Tuning a nanobody against a colicin E3-like ribonuclease domain

The target is a colicin E3-like ribonuclease domain-containing protein from Carbonactinospora thermoautotrophica: MVAFGQKGDQARPKRKPKKPQQERVWNCSPGESDVWQDLKPYKRGWKTDGRGNFYQWDYRHNDIEMWEKRGSRLYHVGSVDPENGDLYKGPKHKPMRLPW

The starting binder is a nanobody: QVQLVESGGGLVQPGGSLRLSCAASGITSDFYPMGWYRQAPGKQRELVARSVGDDYTDYADSVKGRFTISRDNDKSTVYLQMNSLKPEDTAVYYCNILLRRNVLKPASESWGQGTQVTVSS

In silico complex, binder last:
């Protein structure tokens, strides 16, 4: 089965099973994250790095969600370690229209 | 240090098929975007297909329905199945990976050396 940019209703994953990924919850608030604090404020609570990437704080995991703007859409890049800035998880969200 | 090695290019008649492969080495994560670009003589390099994570793919309008990108994360390899080839598909095809390791540093890209695809009667 071939995966497309939009998830199809008929598609069940037909790829090799992946090892279950444990959810990490960081002990970190936005105010405690130098990474988050160093990002530039943007619109509607988003932040940016000035390089075409946009960020939201994820209160469920207390990490940072990174998105890349491509034309009129944002594409999820992954999750960012709020303590050191490493991209430590890959994309898990569908692309979305610009929310501003 | 990341290296990309393309293979599978060649000469084919219109309507034919080719399968390109790109093996990546020097990476330890399977979630970086990988994809294919192409450049015909006198034209700018253009995106053909990109695989992002497990579930998302992106295709140029000119190849939708004819080309399929797929990924074997166990082999760190991305494939491009090209069906119903047209003379307009003639180009050097390049594999690309976008490395975003830390948000405080610029992302970097690595490119393969390219593989020629020629569609000619």
């Amino acid at each position: 089965m071939v995966a497309f940019g939009q998830k199809g209703d008929q598609a069940r994953p037909k790829r090799k099973p992946k090892k279950p990924q444990q959810e990490r919850v960081w002990n970190c608030s936005p105010g405690e994250s130098d990474v988050w604090q160093d990002l530039k404020p943007y619109k509607r609570g988003w932040k940016t790095d000035g390089r075409g990437n946009f960020y939201q704080w994820d209160y469920r995991h207390n990490d940072i969600e990174m998105w890349e703007k491509r034309g009129s859409r944002l594409y999820h890049v992954g999750s960012v370690d709020p303590e050191n800035g490493d991209l430590y998880k890959g994309p898990k969200h569908k692309p979305m229209r610009l929310p501003w | 240090q990341v290296q990309l090695v393309e293979s599978g290019g060649g000469l084919v008649q219109p309507g034919g098929s080719l399968r390109l492969s790109c093996a990546a080495s020097g990476i330890t994560s399977d979630f970086y975007p990988m994809g294919w670009y192409r450049q015909a003589p006198g034209k700018q390099r253009e995106l053909v297909a990109r695989s992002v994570g497990d579930d998302y793919t992106d295709y140029a309008d000119s190849v939708k329905g004819r080309f399929t990108i797929s990924r074997d994360n166990d082999k760190s390899t991305v494939y491009l199945q090209m069906n119903s080839l047209k003379p307009e598909d003639t180009a050097v095809y390049y594999c690309n990976i976008l490395l975003r390791r830390n948000v405080l540093k610029p992302a970097s890209e690595s490119w393969g050396q390219g593989t020629q695809v020629t569609v000619s009667s």

The site centres on target strand residues Met66, Glu68, Val77 and Val80 and the loop from Asn84 to Pro95. The binder's CDR3 loop lies against the strands and pairs its backbone with target Gly85 and Leu87, while CDR1 and CDR2 meet the target loop further along. Numbering is sequential along each chain and follows no antibody scheme.

All structures and outcomes here are computed, not measured. Each mutant is made from the running best, initially the starting binder, and its swaps are carried forward only where stated.

What is the binding outcome of swapping binder lysine 105 to glutamate?

Prediction: Essentially unchanged binding. Either side chain at this CDR3 position only grazes target Arg51. The binder shifts, and its Asp58 loses a salt bridge to target Arg70.

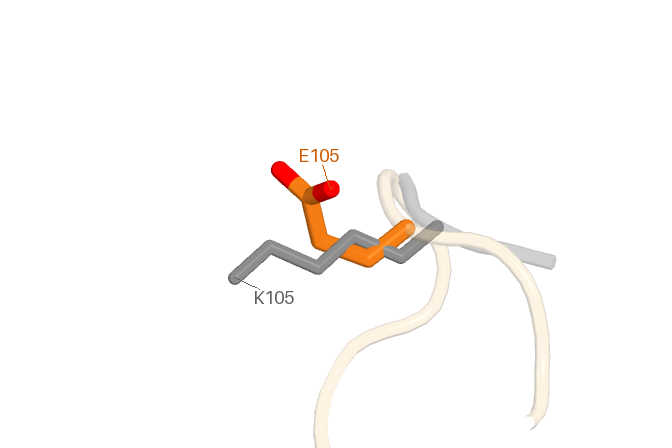
Lysine 105 to glutamate, with the old side chain gray and the new one orange; target residues, blue in close-ups, are too distant to appear here. Each close-up shows one of several predicted models, with close polar atoms joined by dashes; a bond that most other predictions lack is treated as absent in the text.

Is binder phenylalanine 31 to lysine worth making?

Prediction: Probably not; binding is expected to fall. The CDR1 ring rests against target Leu87, Lys89 and Gly90, and the mutant cannot be placed reliably. A flexible, charged chain is likely a poor substitute for that flat surface.

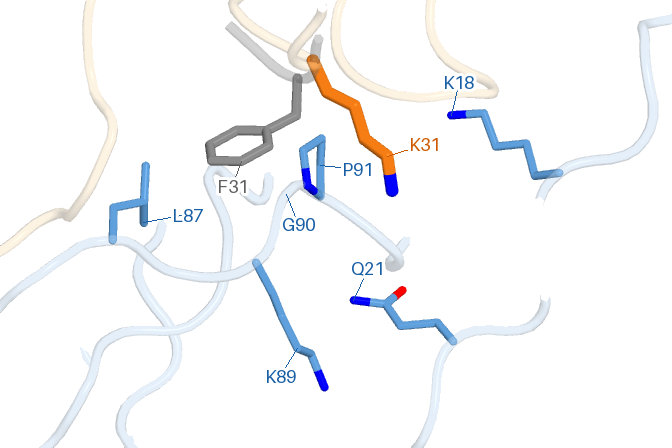
Phenylalanine 31 to lysine, with target Leu87, Lys89, Gly90 and Pro91.

With tyrosine 59 to histidine and arginine 100 to lysine, is the binder stronger or weaker than the running best?

Prediction: Weaker. Binder Tyr59 has no steady contact, but Arg100 lies against target Met66 and Val77 and forms a salt bridge with Glu68. The mutant's placement is uncertain. Lysine may lack arginine's reach, though either swap could be responsible.

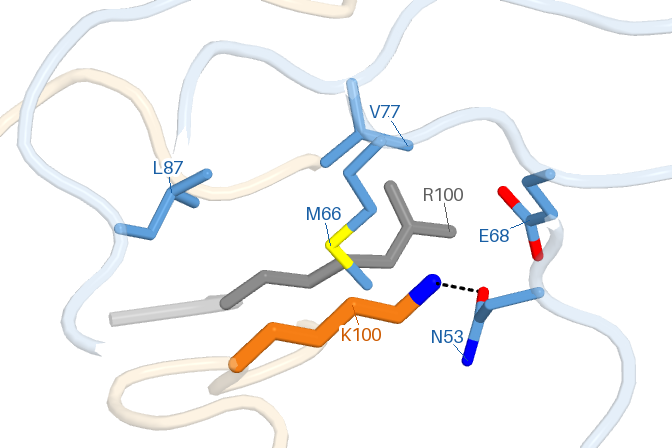
Arginine 100 to lysine, with target Met66, Glu68 and Val77.

How does binder aspartate 30 to leucine affect binding?

Prediction: Impaired binding. This CDR1 aspartate has no lasting hold on the target, and no dependable complex emerges with leucine. The contacts do not explain the loss.

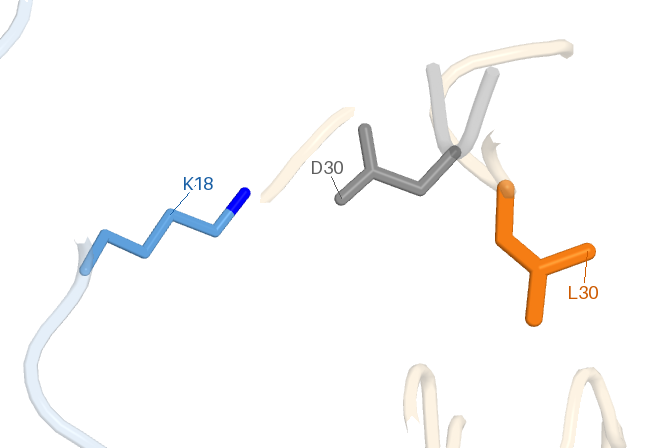
Aspartate 30 to leucine, with target Lys18.

Is it worth combining arginine 100 to lysine with valine 103 to leucine in the binder?

Prediction: Probably not; a drop in binding is expected. Binder Val103 nestles against target Met66, Val80 and Gly85, and its backbone bonds to Arg51 and Gly85. The mutant finds no clear position. Leucine may crowd this spot, but the loss of binder Arg100 could also account for the result.

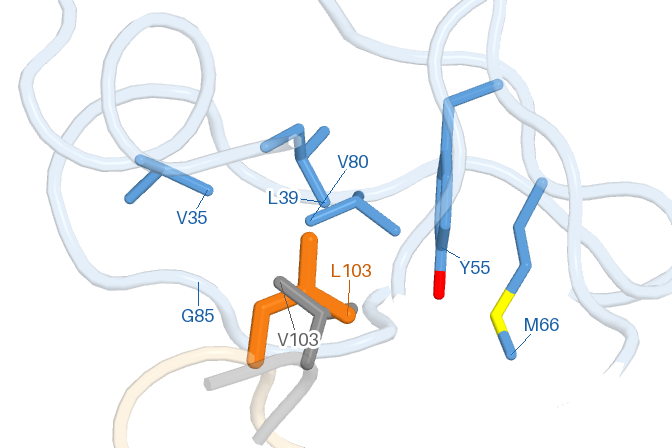
Valine 103 to leucine, with target Tyr55, Met66, Val80 and Gly85.

Do aspartate 55 to glycine and arginine 101 to lysine make a stronger or weaker binder?

Prediction: Neither, about on par with the running best. The binder shifts and gives up a faint CDR2 contact with target Phe4. Its residue 101 keeps a backbone hydrogen bond to target Leu87, which plausibly needs no particular side chain.

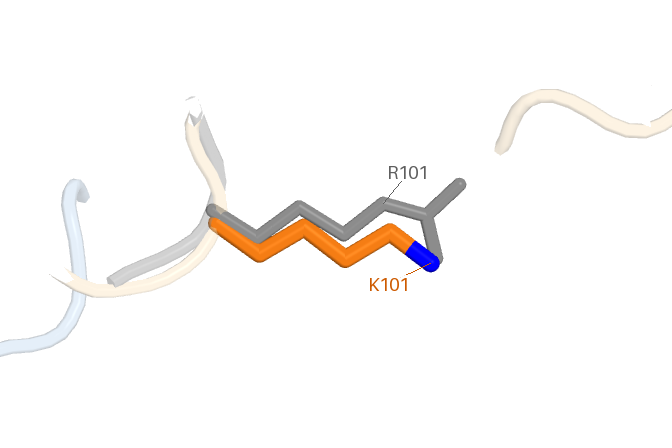
Arginine 101 to lysine, with no target residue near enough to draw.

What follows from swapping binder arginine 100 to tyrosine and leucine 104 to phenylalanine?

Prediction: Improved binding. Tyr100 still covers target Met66 and Val77, with a hydrogen bond to Glu68 replacing the salt bridge. Binder Leu104 only skimmed target Asn84, whereas Phe104 leans on target helix residues Val35 and Asp38. The binder shifts, losing some contacts, while its Lys105 backbone gains a bond to target Arg51. Neither swap can be credited alone, and both are carried forward.

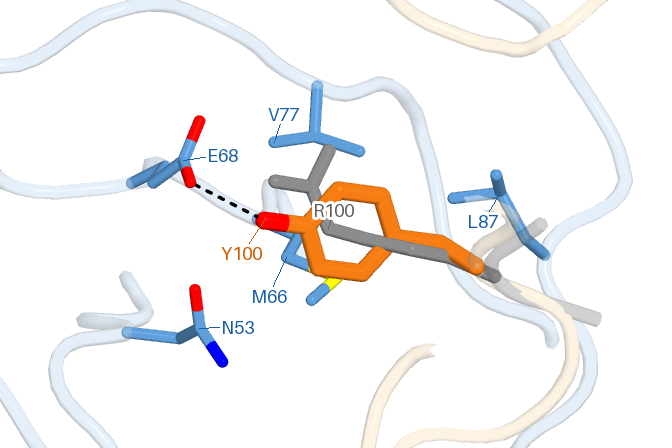
Arginine 100 to tyrosine, with target Met66, Glu68, Val77 and Leu87.

Would binder lysine 105 to glutamine be worthwhile?

Prediction: Not for binding; no change is expected. The positive charge goes, and the backbone hydrogen bond to target Arg51 stays.

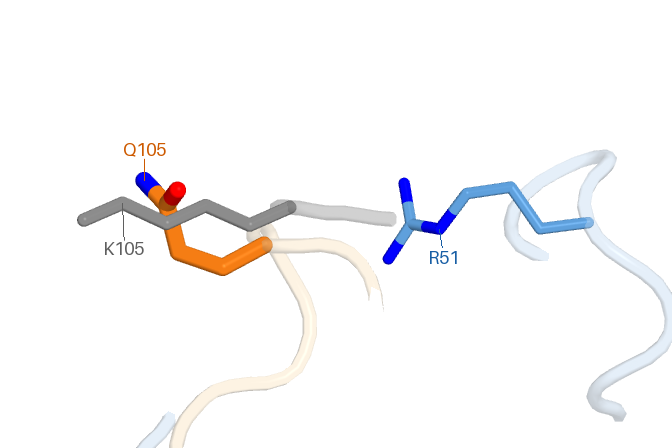
Lysine 105 to glutamine, with target Arg51.

Is the binder stronger or weaker with phenylalanine 104 to leucine and lysine 105 to glycine?

Prediction: Much weaker. The swaps remove the ring beside target Val35 and Asp38 and alter the residue bonded to Arg51, leaving no trustworthy fit. Leucine served in the starting binder, so glycine loosening CDR3 is a reasonable but unproven explanation.

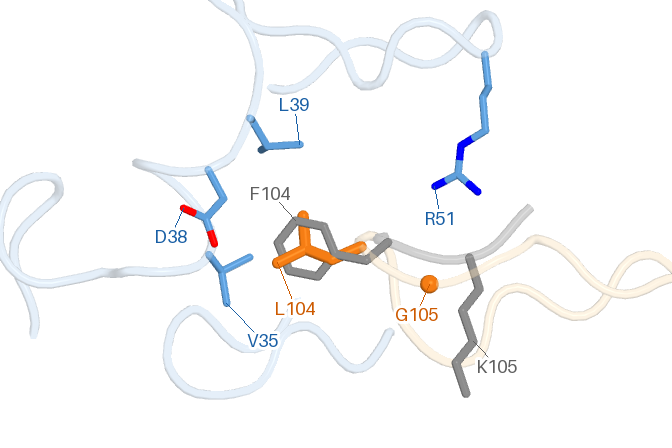
Phenylalanine 104 to leucine and lysine 105 to glycine, with target Val35, Asp38 and Arg51.

Are binder valine 103 to tryptophan and proline 106 to aspartate worth trying?

Prediction: Probably not; binding is expected to fall sharply. Val103 now sits among target Tyr55, Val80 and Gly85, while binder Pro106 just brushes target Arg51. The mutant has no convincing placement. Tryptophan may be too bulky, and losing proline may also relax the loop.

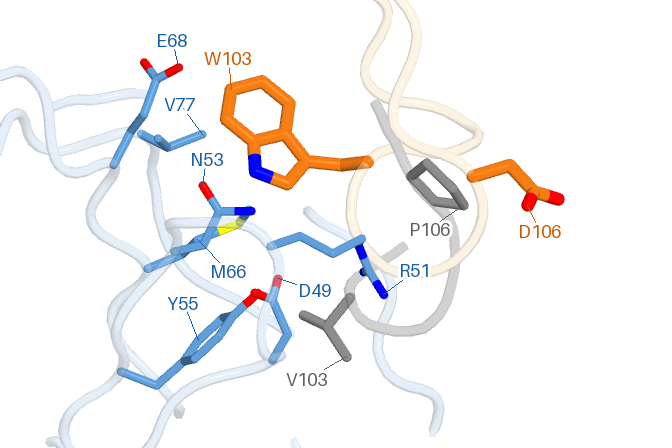
Valine 103 to tryptophan and proline 106 to aspartate, with target Arg51, Tyr55 and Met66.

What does binder lysine 105 to glutamate do in the present running best?

Prediction: Improved binding. The backbone bond to target Arg51 persists, so the contacts alone show no cause. Perhaps a negative charge helps now that the residue is held by that arginine, which it only grazed when the same swap made no difference. Glu105 is carried forward.

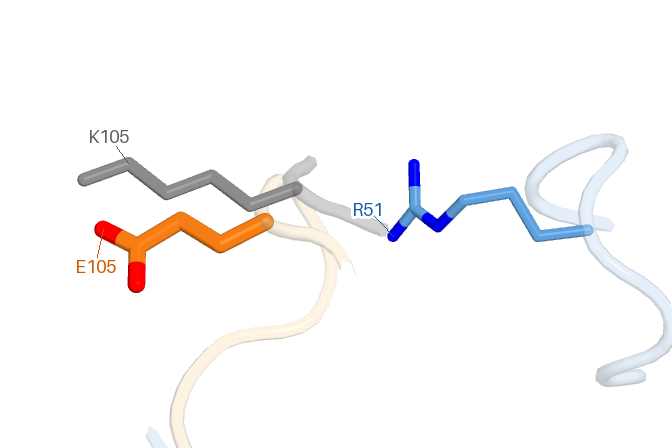
Lysine 105 to glutamate, with target Arg51.

Would binder threonine 57 to methionine with valine 103 to serine pay off?

Prediction: Probably not; a large loss of binding is expected. Thr57 in CDR2 has no stable contact, so suspicion falls on Val103, without proof. Small, polar serine would likely fill the space by target Tyr55 and Val80 poorly, and how this mutant sits is unresolved.

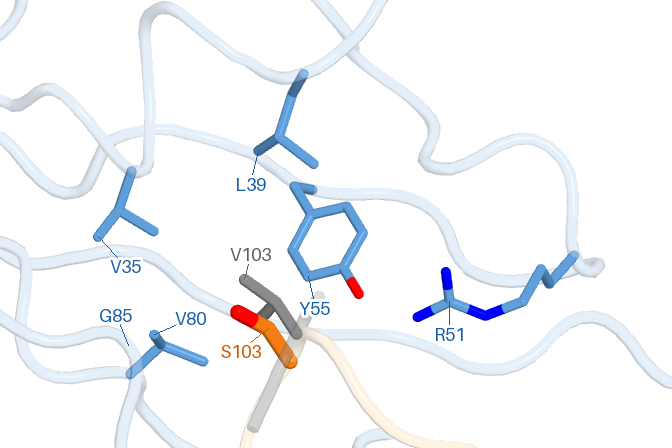
Valine 103 to serine, with target Tyr55, Val80 and Gly85.

Do aspartate 55 to tyrosine and leucine 98 to phenylalanine strengthen or weaken the binder?

Prediction: Neither, it stays about level. The binder's new Tyr55 meets target Pro91 and Lys92, while its residue 98 loses slight contact with target Glu68 and Arg70. As the binder shifts, its Tyr56 trades target His93 and Lys94 for Tyr75, so gains and losses may cancel.

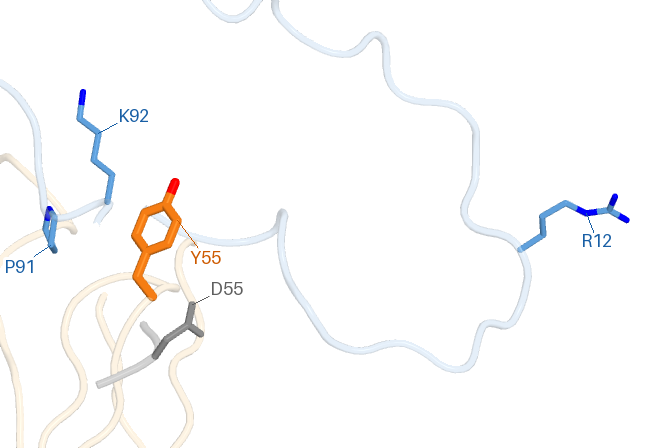
Aspartate 55 to tyrosine, with target Arg12, Pro91 and Lys92.

How does binding respond to binder valine 52 to tyrosine and asparagine 102 to serine?

Prediction: Greatly improved binding. Val52 in CDR2 hardly reached target Tyr75 and His76, but tyrosine presses against Tyr75 and Glu68 and hydrogen-bonds to the latter. Binder Ser102 rests on target Asp86, giving up asparagine's hydrogen bonds to Asn84, Gly85 and Asp86. The ring's longer reach is an appealing explanation, but the swaps are not tested apart. Both are carried forward.

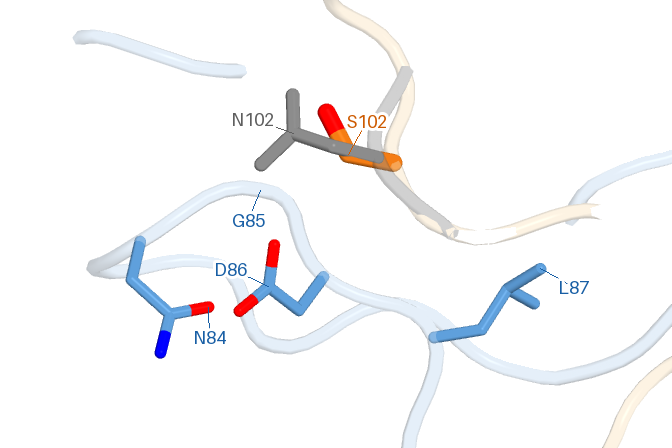
Asparagine 102 to serine, with target Asn84, Gly85 and Asp86.

Is there value in binder glycine 53 to arginine plus proline 106 to tyrosine?

Prediction: Probably not; binding is expected to drop steeply. Gly53 lightly touches target Pro91, and binder Pro106 now lies against target Arg51. The mutant settles into no reliable arrangement, possibly because larger side chains crowd the interface or reshape the loops.

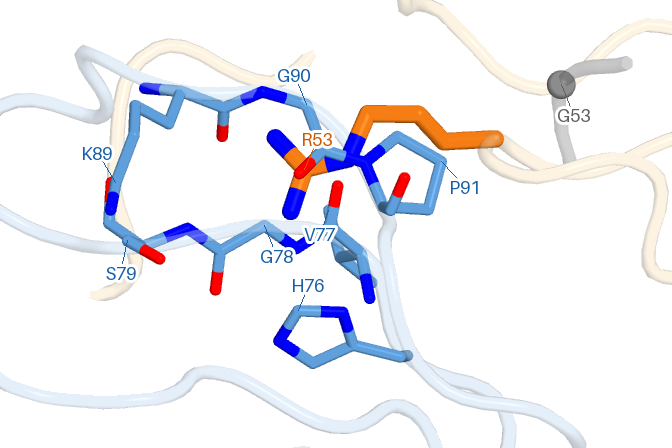
Glycine 53 to arginine, with target His76, Val77, Gly90 and Pro91.

Is the threonine 28 to isoleucine mutant a stronger or weaker binder than the running best?

Prediction: Weaker. Neither CDR1 residue holds the target, suggesting an indirect effect. Binder Tyr56 parts from target Pro91 and binder Tyr100 from target Leu87, while binder Ser102 exchanges target Asp86 for a bond to Gly85.

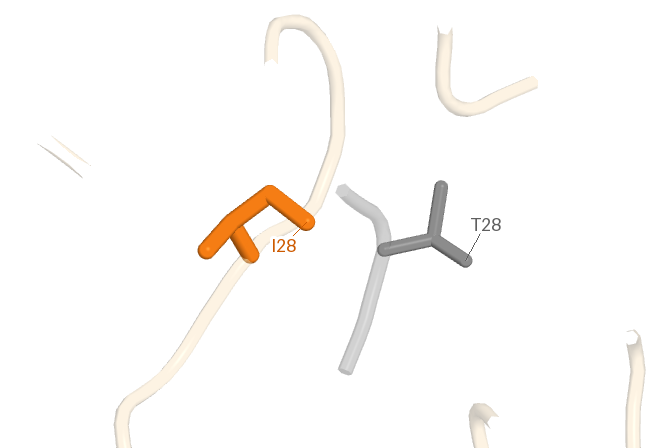
Threonine 28 to isoleucine, with no target residue near enough to draw.

What is the effect of binder tyrosine 100 to histidine?

Prediction: Impaired binding. Histidine keeps target Met66 and Val77 but loses Leu87 and the hydrogen bond to Glu68, probably because it is shorter. Binder Arg50 also loses its salt bridge to target Glu68, and binder Tyr56 its bond to the backbone of target Lys92.

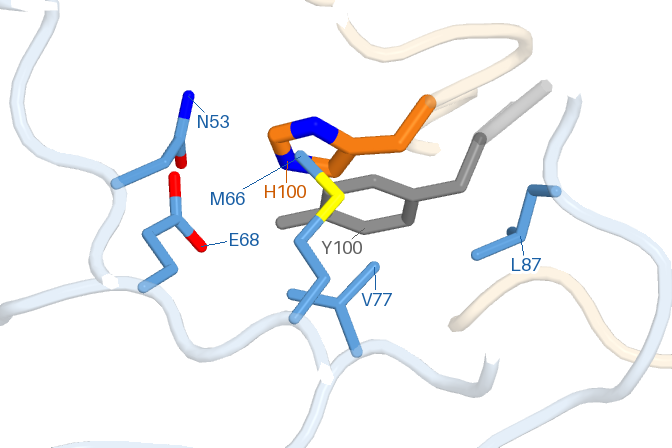
Tyrosine 100 to histidine, with target Met66, Glu68, Val77 and Leu87.

Is binder phenylalanine 104 to glutamate worth a try?

Prediction: Not for binding; little change is expected. The ring's contacts with target Val35 and Gly85 give way to a glancing one with Arg51. Binder Val103 picks up target Val35 and Leu39, which may compensate.

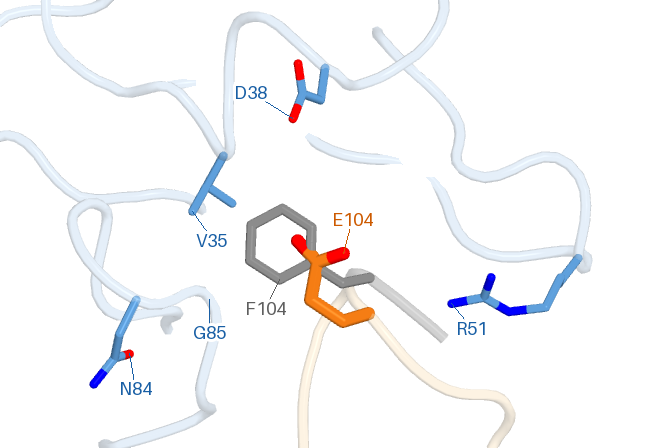
Phenylalanine 104 to glutamate, with target Val35, Arg51 and Gly85.

Does phenylalanine 31 to glutamine leave the binder stronger or weaker?

Prediction: Much weaker. The ring spans target Leu87, Tyr88, Lys89 and Gly90, and without it the complex is poorly defined. Since both lysine and neutral glutamine fare badly here, the missing aromatic surface is the likely cause.

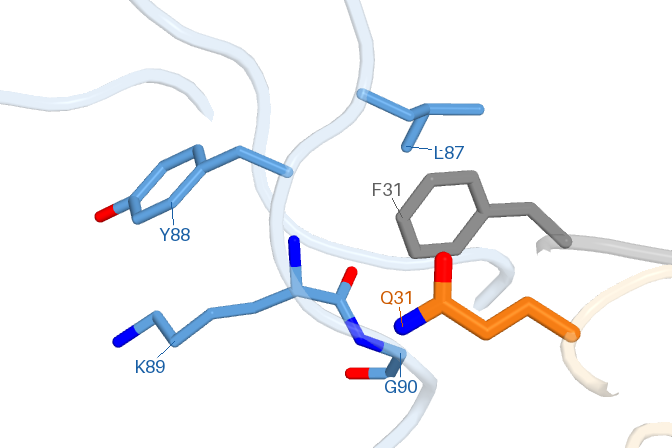
Phenylalanine 31 to glutamine, with target Leu87, Tyr88, Lys89 and Gly90.

The best design overall carries Tyr52, Tyr100, Ser102, Phe104 and Glu105. It is predicted to bind far better than the start, with moderate confidence in the modelled interface. Its sequence is: QVQLVESGGGLVQPGGSLRLSCAASGITSDFYPMGWYRQAPGKQRELVARSYGDDYTDYADSVKGRFTISRDNDKSTVYLQMNSLKPEDTAVYYCNILLYRSVFEPASESWGQGTQVTVSS

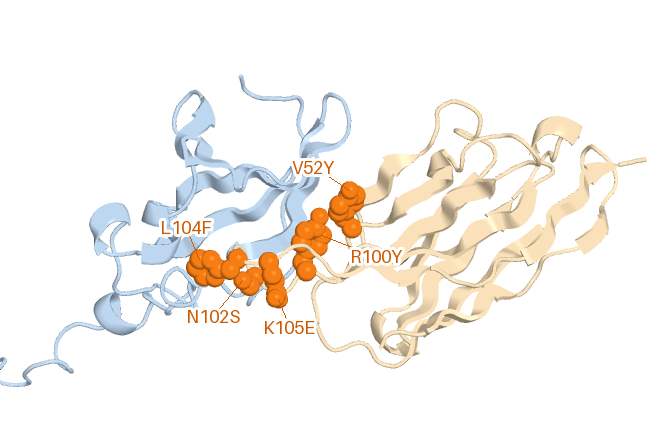
The whole final complex, with the target pale blue, the binder pale orange and side chains that differ from the start as orange spheres.

Against this target, the predictions favor aromatic rings at binder positions 31, 52 and 100. Phenylalanine 31 covers the target loop from Leu87 to Gly90, while tyrosines 52 and 100, each introduced alongside another swap, lie on the strands and hydrogen-bond to target Glu68. Binder Tyr56 adds contact from target Pro91 to Lys94, and binder Arg50 and Asp58 pair with target Glu68 and Arg70 respectively.

In CDR3, they favor backbone pairing with target Gly85 and Leu87, a compact hydrophobic valine at binder position 103, and glutamate at 105 once it is held near target Arg51. Binder positions 55, 101 and 104 appear more forgiving. They argue against polar replacements at 31, histidine at 100, and hydrophobic swaps at 28 and 30, even though those two make no steady contact. Less certainly, because the swaps came in pairs, they also discourage lysine at 100, resizing Val103, placing glycine at 105, and replacing Gly53 or Pro106.